# Fitting an antibody to a glyoxalase-like protein, swap by swap

A proline sits in a loop of our target, a glyoxalase-like domain-containing protein from Actinomycetota, offering a nonpolar ring to lean on and a backbone oxygen to hydrogen-bond with. A second proline, a glycine and several acidic residues follow close behind. Our binder is an antibody Fv, with a heavy chain (HC) and a light chain (LC).

Target sequence: MTTLWTLGCDAADPHRLAAFWALALGYVPEPGYDEPDGASIVDPEGRAPAISFLRVPEPKTAKNRMHVDVRVGSEPAIRVKVAELEAAGATFVRDHRYGPDLSHVVMLDPEGNEFCVA

Starting design: VH: EVQLVQSGAEVKKPGASVKVSCKASGYTSRNHYAHWVRQAPGQGLEWIGGIFPNFPYTKYRQKFQGRVTMTADTSTSTVYMELSSLRSEDTAVYYCARARFIRVGGRRHLNYGVWGQGTLVTVSS VL: DVQVTQSPSSLSASVGDRVTITCRSSQSLIDEYGNNRLSWYLHKPGKAPQLLIYEASYRASGVPDRFSGSGSGTDFTLTISSLQPEDFATYYCMQDRFLSLTFGQGTKVEIK

The two are predicted to dock like this:
């Protein structure tokens, strides 16, 4: 039996960031979670961990030491996802290739948190 | 105290559509999932689908996919269920249900203890 | 799709009897917070379903203490310790883990 876990994220605007990550992952709002300073999103299929967002006063000052990988698989799917996330407020940083093959794209979420689309 | 008030009984012919409303009144927590459940004569309770209005997000039982649409008007705290291409087996009492949020010892608990009074939909030629 | 199966489909009992109804889910109902997403309802004709037990074992407000729930994961039990005249009804278990409500087929409790 493995230990249960969830991901917690500090945020300046937890509801905005929760909406972005719900789009990114295909997650939805957690039933009954209705807090002014926090938001939570869940996998509607119950397979992956919930993610919560808590309002904090501290700004981000350095790059993430841990980050999320949004996994979509193929280069065409990566390009579609990157465009979708840019329209939702993400920022493209760079892509990485091994020869002709796209490995992943590095992006920032709306609050400047690094993540990858792969 | 939260109450759910549903629209009145409907009589419809086969092939028609019906739209049932469910309005929340009294004190209620916002941003809750709403679900529709029916019971046909002599049958058990059957989930039709649910909606989270402010996202929005809908999930329908596969049996109803393509025939059901759920919508919401958040300004009036009302959710709607529309069922099309009606048949005689769609004759049932239709219920809406919403979550109740309970805080116990600093923990949050959710249950579906808030139900509308039911709406009888009769489909007959 | 998650399936939820009740046993028995019906039973006959007398006032004062201990009644036990079981519910089995095709998938674990333990969510990522460790809560069992299983509820028990009482349903009488012409009335909305009444919540008795939520999260497998918590009694809803106003529900008499003769009603208790137990179990975890895939196997759950509703117990009525001493059946009363108002308890003759149909009982349903229901899961809500997957942003869906799945009801068992119901257990009709009838007077003997």
């Amino acid at each position: 039996m493995t230990t249960l876990w969830t991901l917690g994220c500090d945020a300046a605007d937890p509801h905005r960031l929760a909406a972005f990550w719900a789009l990114a992952l295909g997650y939805v709002p957690e039933p009954g979670y209705d807090e002014p300073d926090g938001a939570s999103i869940v996998d509607p299929e119950g397979r992956a961990p919930a993610i919560s967002f808590l309002r904090v006063p501290e700004p981000k000052t350095a790059k993430n030491r841990m980050h999320v990988d949004v996994r979509v698989g193929s280069e065409p799917a990566i390009r579609v996802k990157v465009a979708e996330l840019e329209a939702a407020g993400a920022t493209f940083v760079r892509d990485h290739r091994y020869g002709p093959d796209l490995s992943h794209v590095v992006m920032l979420d709306p609050e400047g948190n690094e993540f990858c689309v792969a | 105290e939260v109450q759910l008030v549903q629209s009145g009984a409907e009589v419809k012919k086969p092939g028609a559509s019906v739209k049932v409303s469910c309005k929340a009144s009294g004190y209620t927590s916002r941003n809750h999932y709403a679900h529709w459940v029916r019971q046909a004569p002599g049958q058990g309770l059957e989930w039709i689908g649910g909606i989270f209005p402010n996202f929005p997000y809908t999930k329908y039982r596969q049996k109803f996919q393509g025939r059901v649409t759920m919508t919401a008007d958040t300004s009036t705290s009302t959710v709607y269920m529309e069922l099309s291409s009606l048949r005689s087996e769609d004759t049932a009492v239709y219920y809406c249900a919403r979550a109740r949020f309970i805080r116990v010892g600093g923990r949050r608990h959710l249950n579906y203890g808030v139900w509308g009074q039911g709406t009888l939909v009769t489909v007959s030629s | 799709d998650v399936q939820v199966t009740q046993s028995p489909s019906s039973l006959s009992a007398s006032v004062g009897d201990r009644v036990t109804i079981t519910c089995r889910s095709s998938q674990s109902l333990i969510d990522e917070y460790g809560n069992n997403r299983l509820s028990w309802y009482l349903h009488k004709p012409g009335k909305a379903p009444q919540l008795l037990i939520y999260e497998a074992s918590y009694r809803a407000s106003g529900v008499p203490d003769r009603f208790s729930g137990s179990g975890s994961g895939t196997d759950f039990t509703l117990t009525i310790s001493s059946l009363q005249p108002e308890d003759f009804a149909t009982y349903y278990c229901m899961q809500d883990r997957f942003l869906s409500l799945t009801f068992g087929q119901g257990t009709k409790v009838e007077i003997k």

Nothing here is measured in a lab: structures and outcomes alike are a model's predictions. Each round tests a variant against the current lead, the best design so far. Numbering runs sequentially along each chain.

## Round 1: What does HC Y57F/R108E with LC R97L do?

Result: Predicted affinity is lower, so the starting design remains the current lead.

HC Y57 in CDR-H2 rests against target V28, HC R108 in CDR-H3 lies against target Y33, and LC R97 in CDR-L3 hydrogen-bonds to the backbone of target G46. The variant cannot be placed reliably. Losing two positive charges and adding a negative one may suit this acidic site poorly, though no single swap can be blamed.

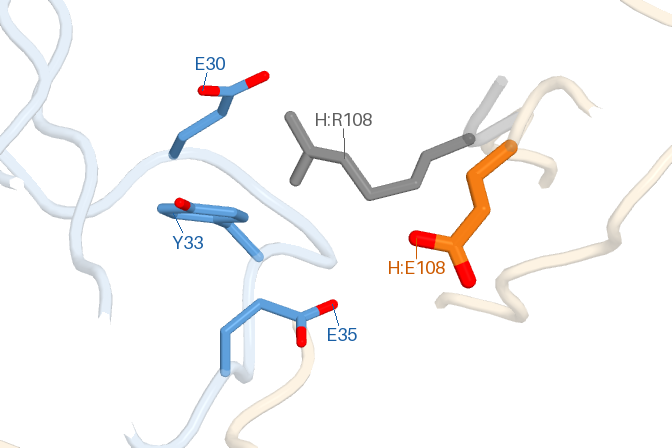
HC R108E, overlaid on the earlier pose, with the old side chain gray, the new one orange and target E30, Y33 and E35 blue. These views use one predicted model apiece and draw its polar contacts as dashes; some don't hold up in repeat predictions, and the text doesn't count them.

## Round 2: How does HC Y57W fare?

Result: The swap is predicted to destabilize the complex and is dropped.

Tryptophan replaces the tyrosine against target V28 with a larger ring system and no hydroxyl. With no dependable pose for the variant, the contacts cannot explain the loss.

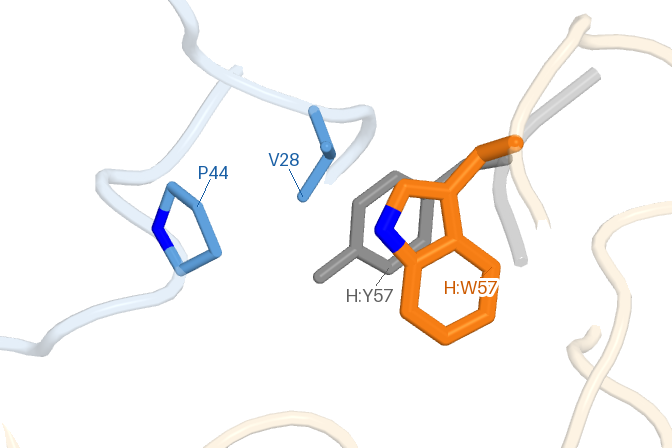
HC Y57W beside target V28 and P44.

## Round 3: What about HC S29F/H32L in CDR-H1?

Result: The pair is expected to reduce affinity, and neither swap is kept.

In the current lead, HC S29 hydrogen-bonds to target D34 and HC H32 touches target G32. The new contacts are uncertain, but a phenylalanine side chain cannot make serine's bond, which may be part of the cost.

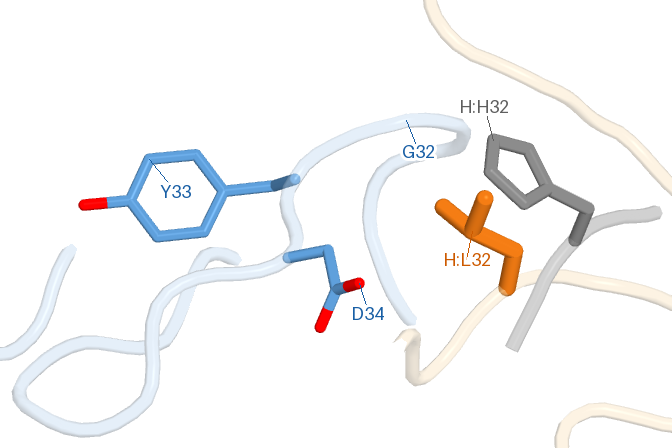
HC H32L near target G32, Y33 and D34.

## Round 4: What happens with HC R108Y?

Result: Predicted affinity is lower, and arginine stays.

An aromatic ring could in principle take over arginine's packing against target Y33, but no reliable pose emerges. Tyrosine also gives up a positive charge near target E30 and E35.

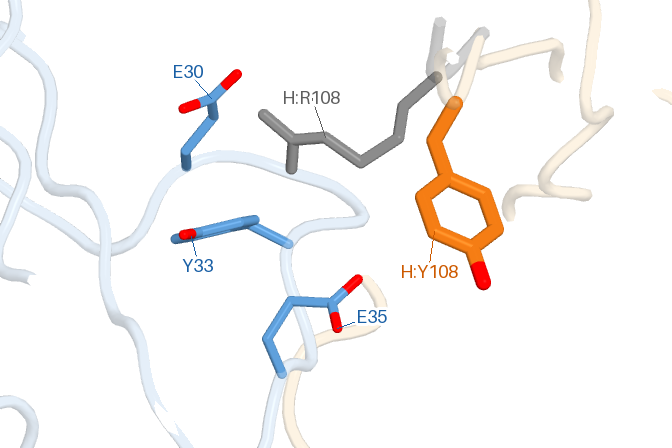
HC R108Y, overlaid on the earlier pose, with target E30, Y33 and E35.

## Round 5: And with HC R108W?

Result: Tryptophan is also predicted to destabilize the complex, leaving the current lead unchanged.

Its placement is again uncertain. With both aromatics falling short, the likely lesson is that this position needs arginine's charge or flexible reach as well as contact with target Y33.

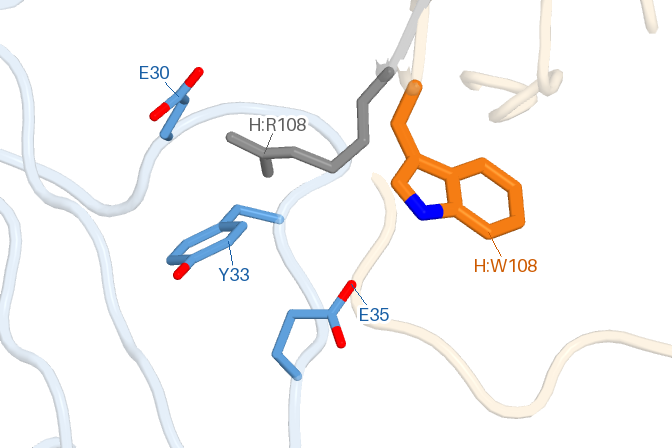
HC R108W, overlaid on the earlier pose, with target E30, Y33 and E35.

## Round 6: What does HC F101E do in CDR-H3?

Result: It is expected to reduce affinity and is set aside.

HC F101 only grazes target G32, and the glutamate variant has no trustworthy pose. A negative charge near target E35 is plausibly unwelcome.

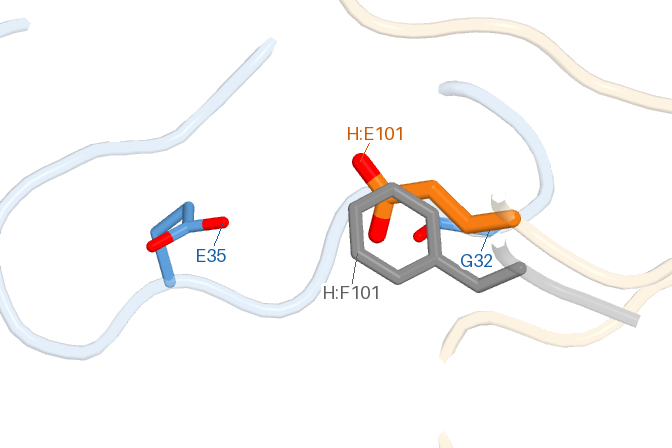
HC F101E near target G32 and E35.

## Round 7: How does HC F52L fare in CDR-H2?

Result: Predicted affinity is higher, and this variant becomes the current lead.

Leucine sits against target P29 as phenylalanine does, but the surroundings shift. HC N31 trades its hydrogen bond to target D34 for bonds to the backbone of target G32 and Y33, and HC K59 gains a salt bridge to target E45. Meanwhile, HC R103 loses its bridge to target E35, and HC R108 leaves target Y33. The smaller side chain may let the target loop settle better against CDR-H1.

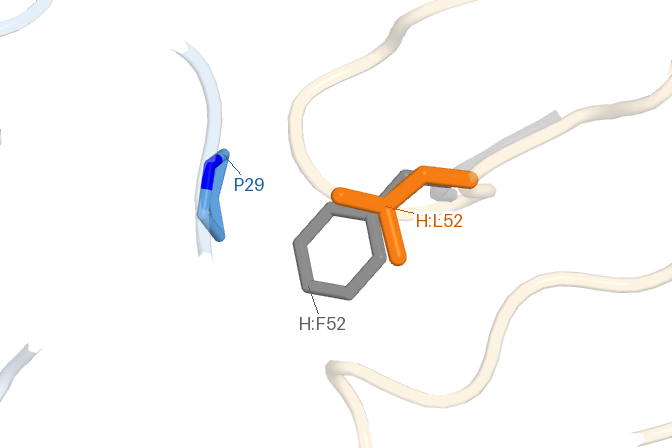
HC F52L beside target P29.

## Round 8: What about LC F98Y in CDR-L3?

Result: The swap is predicted to destabilize the complex, so the current lead holds.

Either ring lies against target G46, and the differences appear on the other chain. HC L52 slides from target P29 to V28, while HC N31 and HC Y33 lose their bonds to the backbone of target Y33 and P29, respectively. In this background, the added hydroxyl may nudge the whole pose.

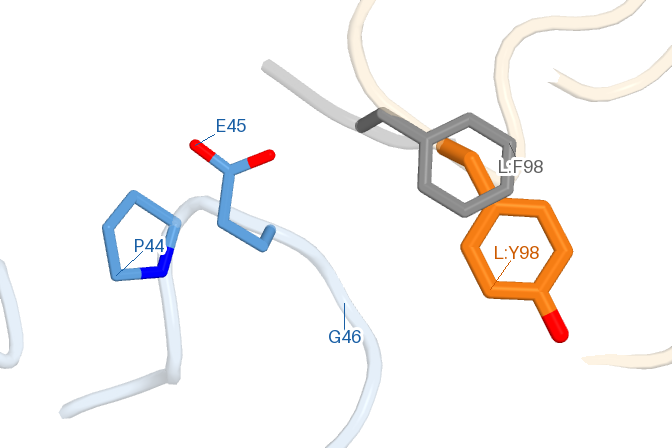
LC F98Y with target P44, E45 and G46.

## Round 9: What comes of HC N31S/F55Y with LC L99F?

Result: Predicted affinity is far lower, and the set is discarded.

All three original residues are well engaged. HC N31 bonds to the backbone of target G32 and Y33, HC F55 in CDR-H2 covers target A22, V28 and P29, and LC L99 in CDR-L3 touches target P31 and P44. The variant has no reliable pose, so the damage cannot be apportioned.

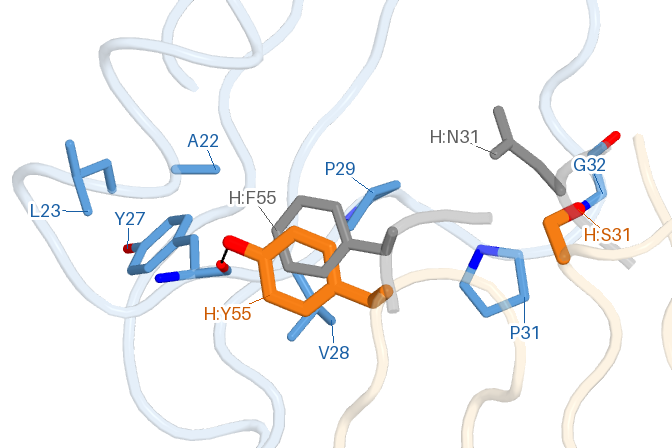
HC N31S/F55Y with target A22, V28, P29, P31, G32 and neighbors.

## Round 10: What does LC E32D/F98Y do?

Result: The pair is expected to enhance affinity, and both swaps join the current lead.

In CDR-L1, the shorter aspartate keeps glutamate's contact with target T6 and its bond to the backbone of target A50, while its packing moves from A50 to P49. LC Y98 stays on target G46. HC R108 switches its salt bridge from target E35 to E30 and regains target Y33.

Since LC F98Y alone fares worse on the same background, the gain points to LC E32D, perhaps because a shorter side chain seats the loop more closely.

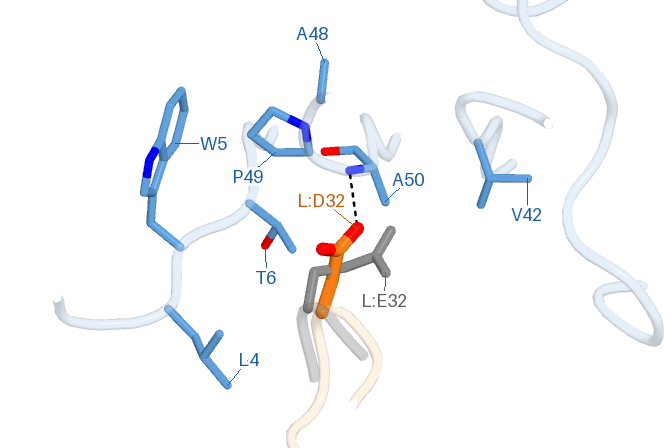
LC E32D with target T6, P49, A50 and neighbors.

## Round 11: How does HC Y57W/A99N with LC Y33R fare?

Result: Together they are predicted to stabilize the complex, and all three carry forward.

In CDR-L1, LC R33 replaces tyrosine's hydrogen bond to target E30 with a salt bridge and packs against both target E30 and Y33. HC W57 keeps the contact with target V28. HC N99 in CDR-H3 brushes target P31 and G32, where alanine makes no steady contact. Elsewhere, HC R108 moves its bridge back to target E35, LC L99 reaches target V28, and LC D32 trades packing on target T6 for A50.

The new charge pair is an appealing explanation, but no variant isolates it. Given round 2, the tryptophan may be helpful here or merely carried along.

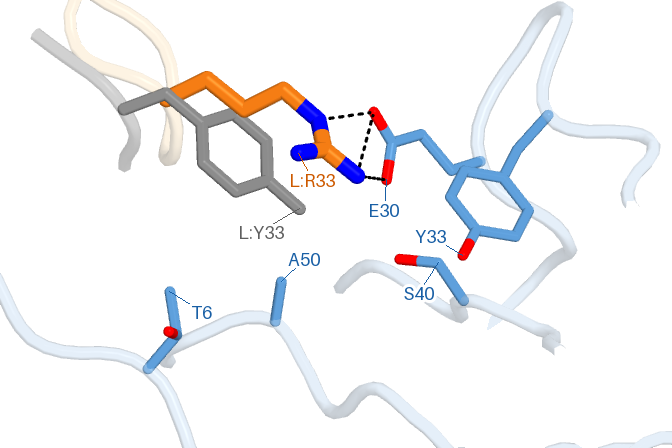
LC Y33R with target T6, E30, Y33, S40 and A50.

## Round 12: What happens with HC F55Y alone?

Result: Predicted affinity is about the same, and phenylalanine stays.

Tyrosine keeps the packing on target V28 and P29, loses target A22 and adds a hydrogen bond to the backbone of target Y27, apparently an even trade. This hints that the other swaps matter more in round 9, although the background differs.

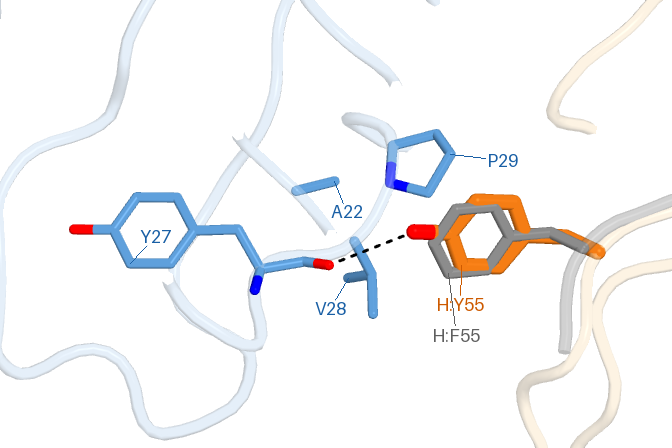
HC F55Y with target A22, Y27, V28 and P29.

## Round 13: What about HC S29T/L52F?

Result: The pair is expected to reduce affinity sharply and is rejected.

HC S29 now rests against target D34, a contact the branched threonine fails to hold. Phenylalanine still meets target P29, as leucine does. Round 7 suggests that restoring the ring accounts for some of the loss, but both swaps may contribute.

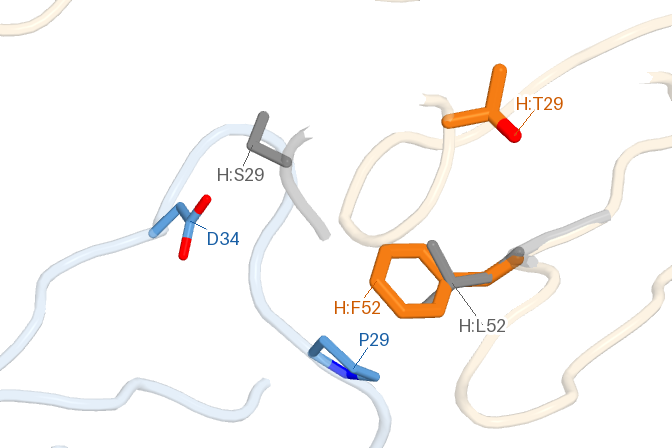
HC S29T/L52F with target P29 and D34.

## Round 14: What does LC G34E do in CDR-L1?

Result: Predicted affinity is essentially unchanged, so glycine remains.

Glutamate packs against target L4, which glycine hardly reaches. HC R30 adds a hydrogen bond to target H15 and a salt bridge to target D34, and LC D32 regains target T6. The contacts do not explain why these additions bring no benefit.

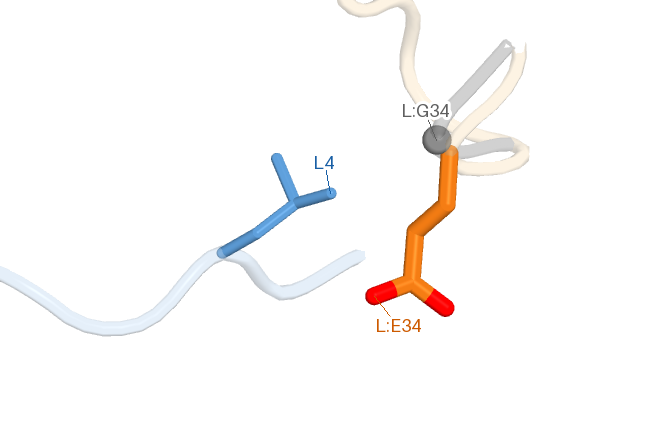
LC G34E beside target L4.

## Round 15: How does HC F101V fare?

Result: Valine is predicted to stabilize the complex and enters the current lead.

It nestles against target G32, which phenylalanine only skims, although HC R108 loses its bridge to target E35. Glycine leaves the target backbone exposed, and a compact, uncharged side chain probably approaches it more easily than a bulky ring or round 6's glutamate.

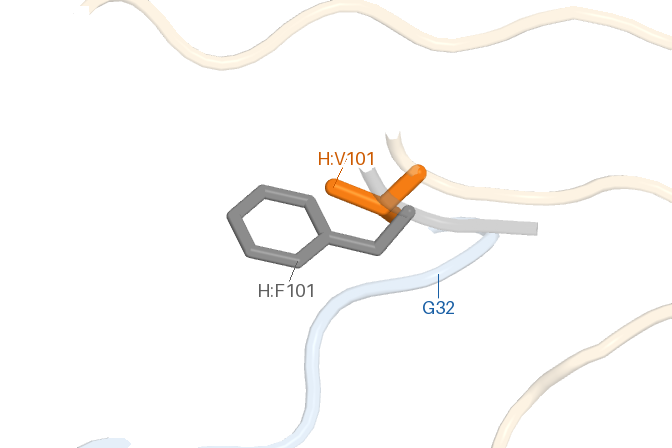
HC F101V beside target G32.

## Round 16: What comes of HC Y33R in CDR-H1?

Result: Predicted affinity is far lower, and tyrosine stays.

Arginine keeps the packing on target P31 but loses tyrosine's hydrogen bond to the backbone of target P29. HC N31 and L52 also come away from that proline, and HC S29 leaves target D34. New contacts, including a salt bridge from HC K59 to target E45, apparently cannot make up for the looser hold on P29.

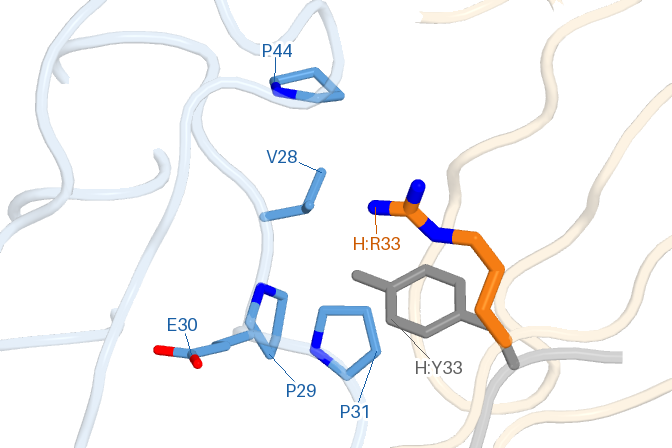
HC Y33R with target V28, P29, E30, P31 and P44.

## The best design

The round 15 variant ranks best, with predicted affinity far higher than the start's and a confidently modelled interface. It carries HC F52L/Y57W/A99N/F101V and LC E32D/Y33R/F98Y.

Final design: VH: EVQLVQSGAEVKKPGASVKVSCKASGYTSRNHYAHWVRQAPGQGLEWIGGILPNFPWTKYRQKFQGRVTMTADTSTSTVYMELSSLRSEDTAVYYCARNRVIRVGGRRHLNYGVWGQGTLVTVSS VL: DVQVTQSPSSLSASVGDRVTITCRSSQSLIDDRGNNRLSWYLHKPGKAPQLLIYEASYRASGVPDRFSGSGSGTDFTLTISSLQPEDFATYYCMQDRYLSLTFGQGTKVEIK

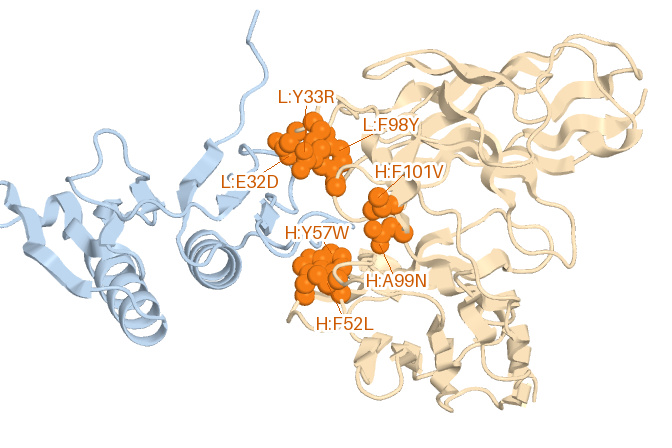
The whole final complex, with the target pale blue, the binder pale orange and side chains that differ from the start as orange spheres.

## What this target wants

The predictions favor a close grip on the target loop from V28 to E35. HC L52, F55, W57 and L110, with LC L99, supply nonpolar cover for target V28, P29 and P31, while HC Y33 and N31 hydrogen-bond to the loop's backbone. Modest aliphatic side chains do better than phenylalanine at HC 52 and 101.

Around that core, they favor arginine facing the acids: HC R108 and LC R33 at target E30, and HC R103 at target E35. At LC 32, a short aspartate suits the backbone of target A50.

They disfavor glutamate at HC 101, aromatics at HC 108 and, especially, giving up HC Y33's backbone bond for another positive charge. Extra contacts at HC 55 or LC 34 do not by themselves raise predicted affinity, and a swap that loses alone can still belong to a better combination.